The target is a CULT domain-containing protein from Pseudomonadota.

Target sequence: MQFVLNHYWFKKNEFETDKRFREERKEDLAKERSKKILCKYCKNHITNMDDAILVEDKHTHTFSNPAGYIYTINCYQSAPGCLVAGESTDEFSWFKGYDWQLAFCNSCHEHLGWLFTNGQQFYALISDRLSQDV

Starting nanobody, numbered sequentially along the chain: QVQLQESGGGLVQAGGSLRLSCAASRSISSFVFLNWYRQPPGMQRELVATIISGRRATYADSVKGRFTISRDRARNTVYLQMNSLKPEDTGVYYCNAKSYPPMSTSSYDYWGQGTQVTVSS

Here is the predicted structure of the unmutated complex.
């Protein structure tokens, strides 16, 4: 319910209450990690929370393109629901040393983000064009 | 501004063939997607075939092996060769093209006016 109530409860029954909070949080985190990530437009399965990675120490980044449009992106190691298309280029790349290509939903072809490649690869997917499976 | 103009529709008997054309007013090499959609009578528009830049063409399951999408870059034209036509292929066929310019805030999505295909049994 409220943070203040949980804080107070923690002081009174630290060992037992702390263990239950840790177990509940562990289960919540495991359930969150197993959730599917879907195309917002057609609900096609794009990737999973388990595929989330850190790039330059962050999962979530906010960048602008050359026209000044702002994207908030989340980074994933794989995105089997994406279709990669267009020429590979390093022009205006947000990640130094990486080329990029456009990534689309492989079902409805909506633009979902970019594949970045530098011997290794990762997907940067636009967060407001995705939804989680309930 | 890009204009797309479909042609080649008409009435054909089941088992017959038609070739649809979609002429573009600008170079088709700049588009990431070149699509054919169709709208059967009383139904929603559905994707039939796609050319994706740098990849092979893809098809809806209902038309695989019967339809072939192709392009002629010199004539700025996309084609849909439709063989072994069935009455369920009846509908209005639309050409669609999408571009993703690097300096744009959004993609551009262009549609033709459609061409009627009617397959009689």
């Amino acid at each position: 319910m409220q943070f203040v109530l949980n804080h107070y409860w923690f002081k009174k029954n630290e060992f037992e209450t702390d263990k239950r909070f840790r177990e509940e949080r562990k289960e919540d985190l495991a359930k969150e990690r197993s959730k599917k990530i879907l195309c917002k437009y057609c609900k096609n399965h794009i990737t999973n929370m388990d595929d989330a990675i850190l790039v330059e120490d962050k999962h979530t980044h906010t960048f602008s393109n050359p026209a000044g449009y702002i994207y908030t992106i989340n980074c994933y190691q794989s995105a089997p629901g994406c279709l990669v298309a267009g020429e590979s280029t390093d022009e205006f790349s947000w990640f130094k040393g990486y080329d990029w290509q456009l990534a689309f939903c492989n079902s409805c072809h909506e633009h979902l983000g970019w594949l970045f490649t530098n011997g290794q690869q990762f997907y940067a997917l636009i967060s407001d064009r995705l939804s989680q499976d309930v | 501004q890009v204009q797309l103009q479909e042609s080649g529709g008409g009435l054909v008997q089941a088992g017959g063939s038609l070739r649809l054309s979609c002429a573009a007013s600008r170079s088709i090499s700049s588009f990431v997607f070149l699509n054919w959609y169709r709208q059967p009578p009383g139904m929603q528009r559905e994707l039939v075939a796609t050319i994706i830049s740098g990849r092979r063409a893809t098809y809806a399951d209902s038309v695989k092996g019967r339809f072939t999408i192709s392009r002629d870059r010199a004539r700025n034209t996309v084609y849909l060769q439709m063989n072994s036509l069935k009455p369920e292929d009846t509908g209005v066929y639309y050409c669609n093209a999408k571009s993703y310019p690097p300096m744009s805030t959004s993609s551009y999505d262009y549609w033709g006016q459609g061409t009627q295909v009617t397959v009689s049994s």

All structures and outcomes here come from computational prediction of the binding interface, not from measurement.

The first trial is Y100F, and making this change would probably weaken binding. The binder's Y100, in CDR3, lies against target L102, F104 and H111, whereas the phenylalanine variant cannot be placed reliably. Only a hydroxyl has gone, and no hydrogen bond is seen for it, so the contacts don't explain the loss.

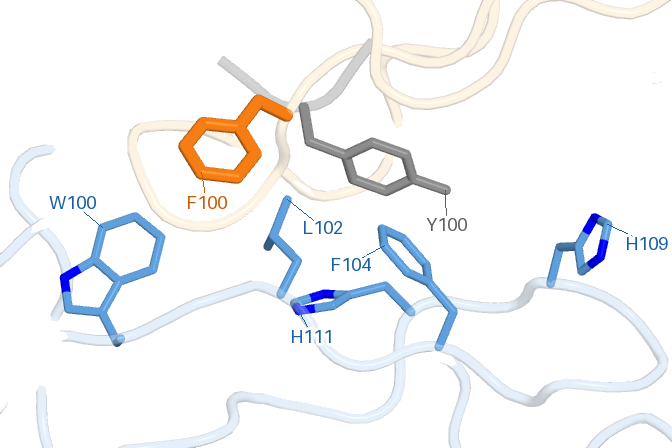
Y100F near target L102, F104 and H111, with the old side chain gray, the new one orange and target residues blue. In every panel, a dashed line is a polar contact in that particular model; the text goes by what most predictions agree on, which may be fewer bonds.

With R55G, predicted binding is on par with the starting design. In CDR2, R55 rests on target L83 and hydrogen bonds to the V84 backbone, while glycine makes no lasting contact. Elsewhere, binder S53 gains a hydrogen bond to the target's G86 backbone and binder T105 leaves target Y69. The arginine seems dispensable, but with no net gain the change isn't kept.

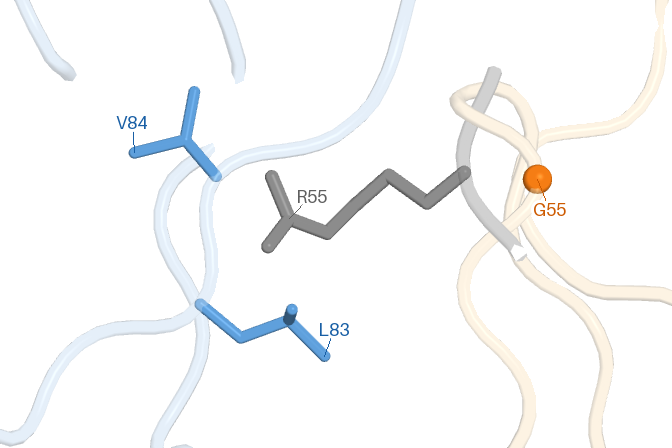
R55G beside target L83 and V84.

V32Y comes out as an affinity-reducing change in the prediction. The binder's V32, in CDR1, makes a hydrophobic contact with target F104, and with tyrosine there the binding mode becomes uncertain. A plausible reading is that a spot suited to a short, branched side chain has no room for a phenol ring.

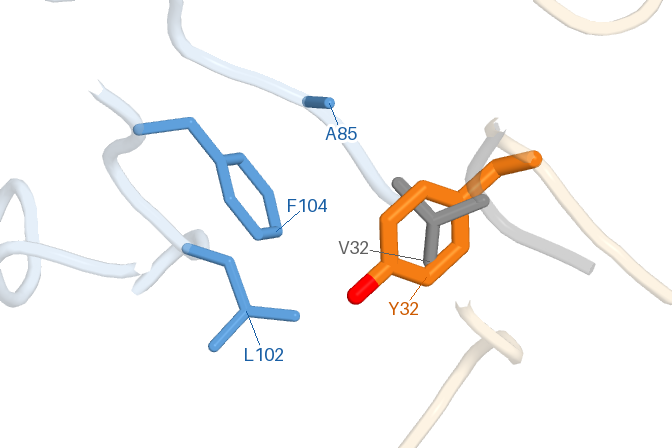
V32Y with target A85, L102 and F104.

For F33Y, the predicted outcome is a loss of affinity. F33, also in CDR1, sits against target L83, F104 and H109, and the tyrosine version finds no dependable fit. The added hydroxyl may be too much bulk or polarity for this largely hydrophobic patch.

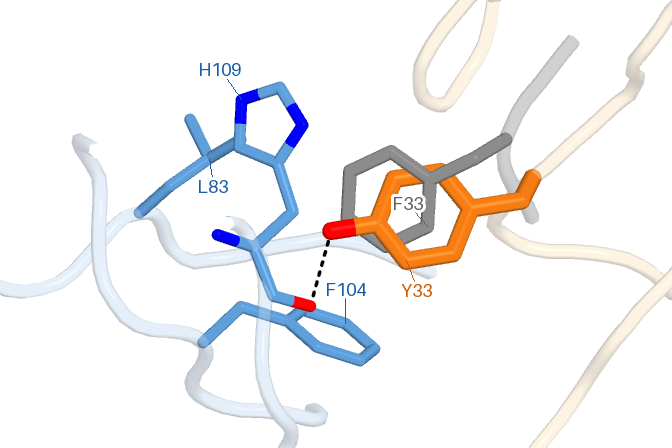
F33Y among target L83, F104 and H109.

If Y100T were made, binding would probably be compromised. Threonine is much shorter than the tyrosine that reaches target L102, F104 and H111, and the variant's placement is unclear. Since phenylalanine also falls short, I'd infer that neither a ring alone nor a hydroxyl on a short side chain can stand in for tyrosine.

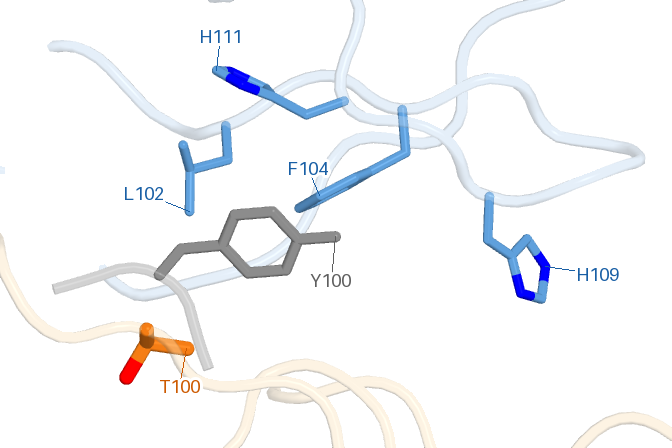
Y100T laid onto the earlier design's pose, with target L102, F104, H109 and H111.

After S104R/T105I, binding is expected to be worse than that of the starting design. In CDR3, S104 only grazes target N65, while T105 leans on target Y69. The pair introduces a long, positive side chain and removes two hydroxyls, and no convincing complex emerges. Either change could be responsible.

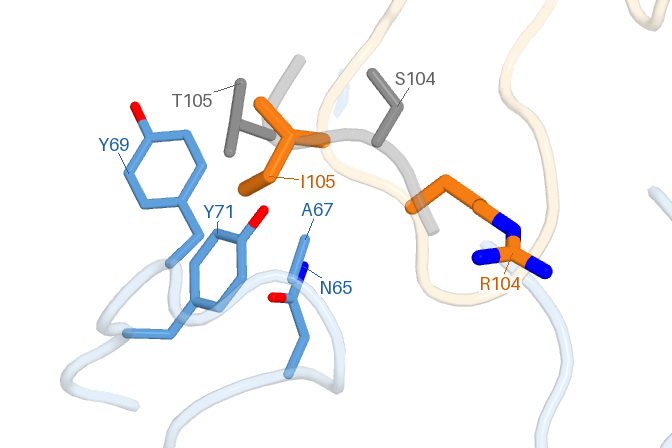
S104R/T105I near target N65, A67, Y69 and Y71.

The prediction classes F33G as affinity-reducing. Glycine removes the whole side chain that meets target L83, F104 and H109, and the nanobody no longer has a well-defined position. Taken with F33Y, this suggests the patch needs filling, but with something nonpolar and not too large.

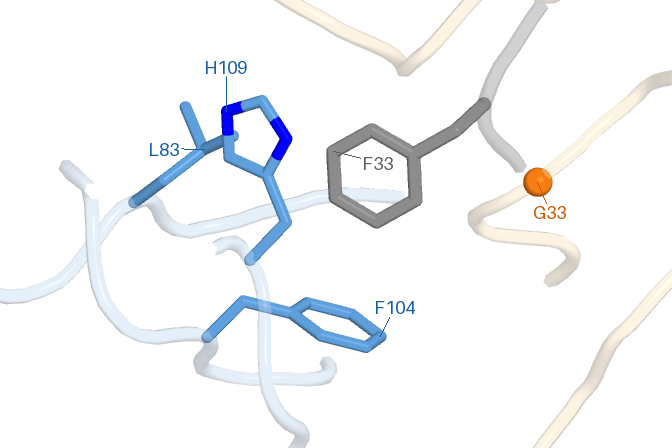
F33G with target L83, F104 and H109.

For S53D, the forecast is a gain of affinity. The CDR2 serine only brushes target A85 and G86, whereas aspartate settles against A85 and hydrogen bonds to the G86 backbone. A carboxylate is a good acceptor for a backbone NH, which may be why it suits this spot. Binder R55 loses its contacts with target L83 and V84, again looking dispensable. The S53D variant becomes the working design.

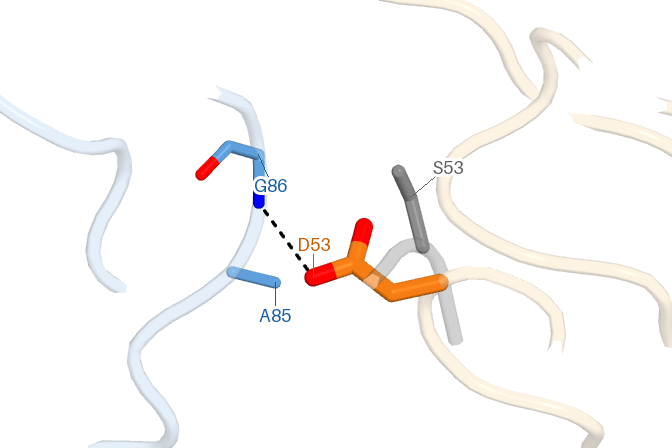
S53D beside target A85 and G86.

Adding I52Y would probably impair binding severely. The binder's I52, in CDR2, makes an aliphatic contact with target L83, and the tyrosine variant has no trustworthy docking arrangement. Binder F33 already leans on the same leucine, so another large ring may crowd the area.

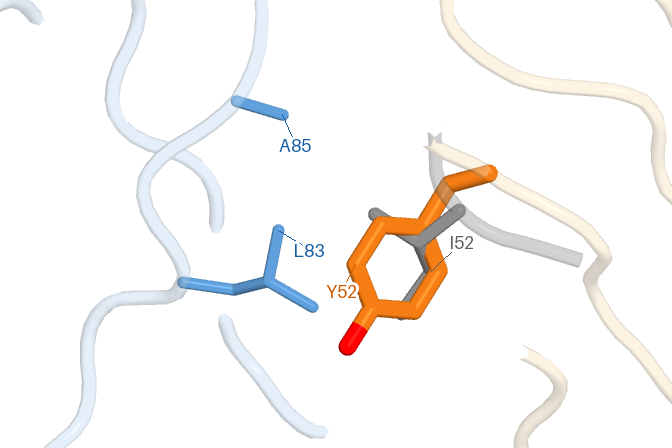
I52Y near target L83 and A85.

With F33T/Y100Q, modelled binding is far worse than that of the working design. Binder F33 covers target L83, F104 and H109, and binder Y100 covers target L102 and F104. Replacing both rings with polar side chains leaves the complex poorly defined. That likely reflects stripping the hydrophobic cover from around target F104, though the two effects can't be separated.

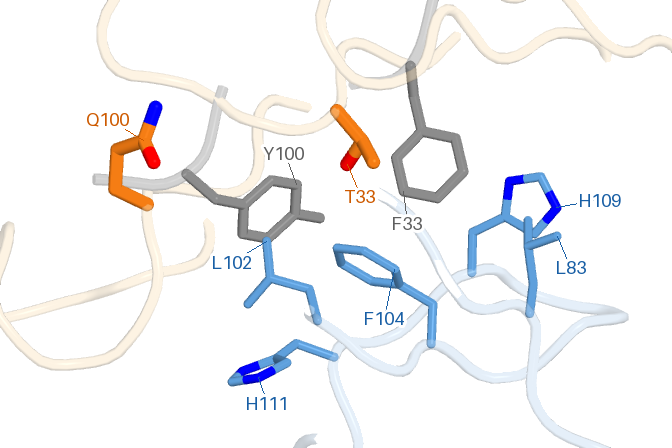
F33T/Y100Q with target L83, L102, F104, H109 and H111.

D53T/M103Y is predicted to be strongly affinity-reducing. Binder D53 holds the contacts with target A85 and G86. In CDR3, M103 nestles among target P66, F92, W94, W100 and W114, and its backbone hydrogen bonds to target N65. The double variant can't be positioned with any certainty. Losing the carboxylate could matter, as could forcing a rigid ring where flexible methionine fits.

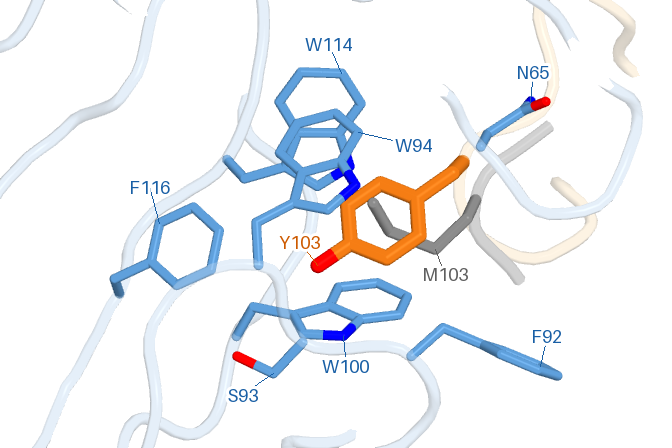
M103Y among target F92, W94, W100 and W114.

For D53N/Y100T, the computed outcome is a large loss of affinity. Asparagine keeps the shape of D53 at target A85 and G86 but drops its charge, while threonine replaces the ring lying on target L102 and F104. No reliable binding mode results. Y100T is already unfavorable alone, so this says little about whether position 53 needs the charge.

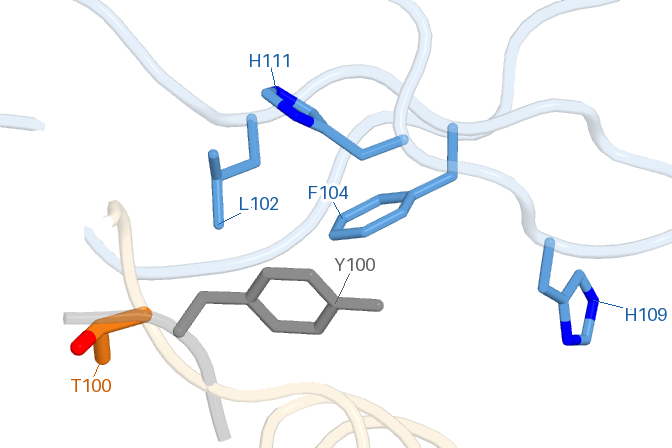
Y100T near target L102, F104, H109 and H111.

If F33L were made, binding would probably improve. Leucine touches the same target residues as phenylalanine: L83, F104 and H109. The differences are nearby, where binder V32 gains target A85 and G86 and binder N35 gains a hydrogen bond to target H109, although binder Y100 loses contact with F104. My inference is that leucine still fills the patch while letting CDR1 sit closer. The working design is now F33L/S53D.

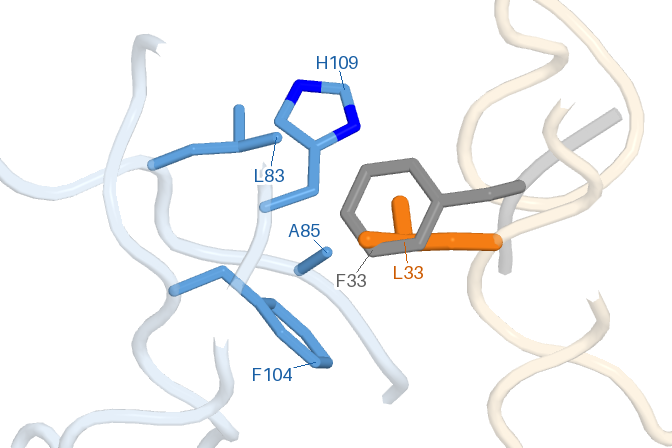
F33L with target L83, A85, F104 and H109.

After P102N/S104D, predicted binding is better than that of the working design. In CDR3, proline only skims target P66, whereas asparagine rests against both P66 and F92. Binder S104 lightly touches target A67, and aspartate extends that faint contact to N65, Y69 and Y71. Removing proline's backbone constraint may help the loop settle, but neither change is tested alone. Both are carried forward.

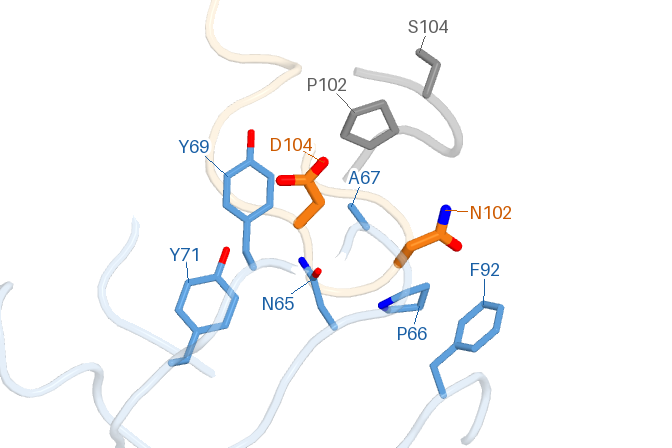
P102N/S104D with the old binder laid onto the new pose, showing target N65, P66, A67, Y69, Y71 and F92.

N35S falls in the predicted affinity-reducing class. The CDR1 asparagine hydrogen bonds to target H109, which serine hardly reaches. Binder K98 also loses H109 and binder V32 loses target L102, while binder L47 picks up target C108. Serine is probably too short to maintain the hydrogen bond, so N35 stays.

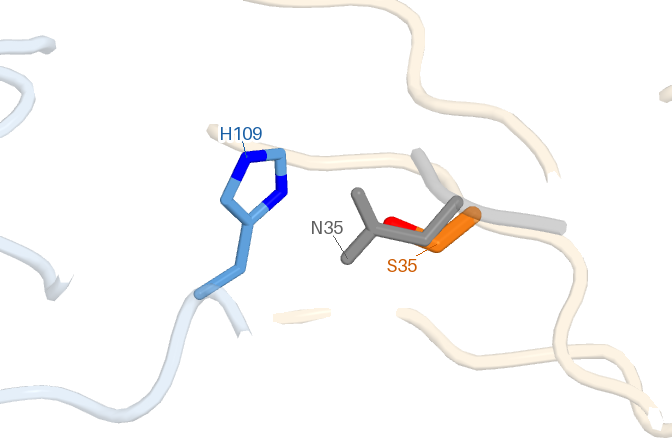
N35S beside target H109.

For M103H/T105Y, the prediction is essentially no change in affinity. In the working design, binder M103 occupies the aromatic pocket of target F92, W94, W100, W114 and F116. Binder T105 hydrogen bonds to target Y71 and R129 and also touches H111 and W114.

With the two changes, the binder shifts. H103 sits outside the pocket and hydrogen bonds to target E91, while Y105 takes over the pocket and hydrogen bonds to the F92 and W94 backbones. Binder D104 and S106 gain hydrogen bonds to target N65, and binder V32 loses target L102. The pocket can apparently accept a ring from this other position, but it is an even trade and the pair isn't kept.

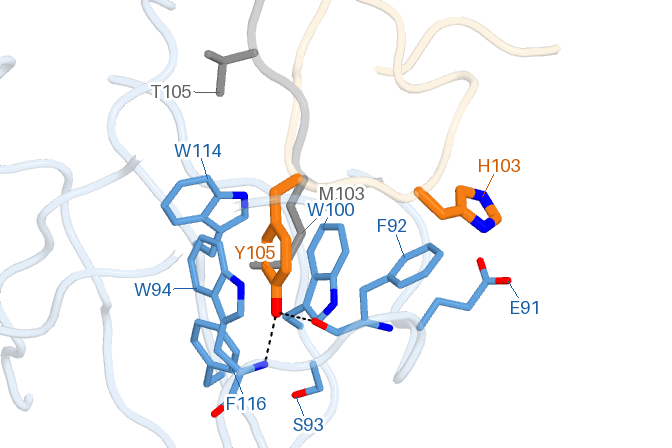
M103H/T105Y with the old binder laid onto the new pose, showing target E91, F92, W94, W100, W114 and F116.

Reverting with L33F would probably weaken binding a great deal. Phenylalanine still meets target L83, F104 and H109, but binder V32 loses target G86 and L102, and the hydrogen bond from binder N35 to H109 disappears. This largely mirrors F33L, supporting the idea that the bigger ring keeps its neighbors from seating properly. Leucine stays.

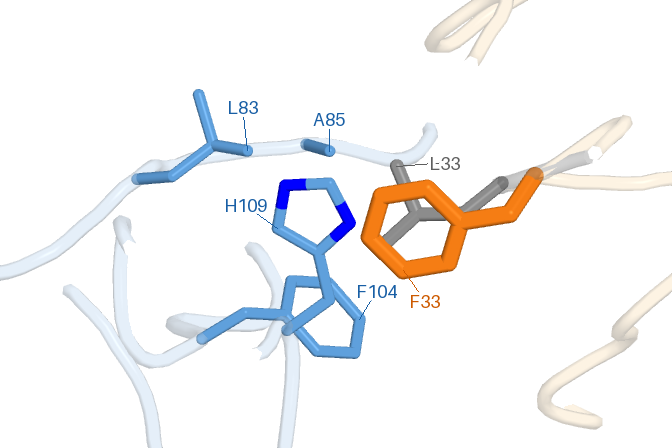
L33F among target L83, A85, F104 and H109.

The best design overall is F33L/S53D/P102N/S104D, with a confidently modelled interface and far better predicted binding than the start.

Final sequence: QVQLQESGGGLVQAGGSLRLSCAASRSISSFVLLNWYRQPPGMQRELVATIIDGRRATYADSVKGRFTISRDRARNTVYLQMNSLKPEDTGVYYCNAKSYPNMDTSSYDYWGQGTQVTVSS

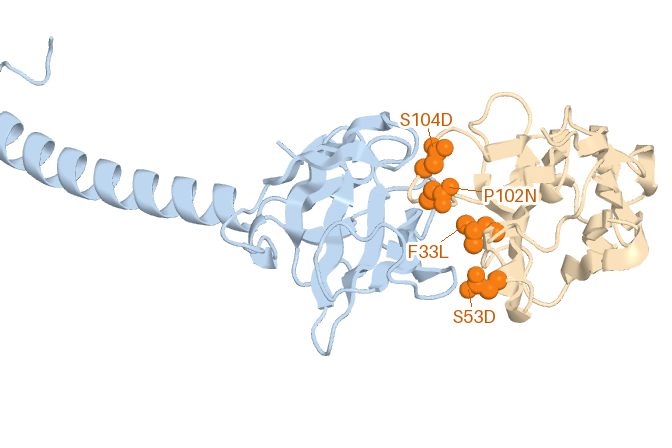
The whole final complex, with the target pale blue, the binder pale orange and side chains that differ from the start as orange spheres.

The predictions favor a binder that covers the target's L83, L102 and F104 patch with closely sized side chains: valine at 32, leucine at 33, isoleucine at 52 and tyrosine at 100. Around that patch they favor polar partners with enough reach, namely D53 for the target's G86 backbone and N35 for target H109. In the final model, binder T50 also hydrogen bonds to H109 and framework Y37 to the target's C108 backbone, though neither is varied.

The other main site is the target's aromatic pocket of F92, W94, W100, W114 and F116. The predictions favor keeping it filled, here by binder M103, with T105 hydrogen bonding to target Y71 and R129. Binder N102 and D104 are favored as a pair at the edge, while R55 seems to matter little.

What the predictions disfavor is tyrosine at binder positions 32, 33 or 52, phenylalanine or glycine in place of L33, shortening N35, and every tested replacement of Y100. Binder D109 also sits close to target E110, a possible charge repulsion that remains untested.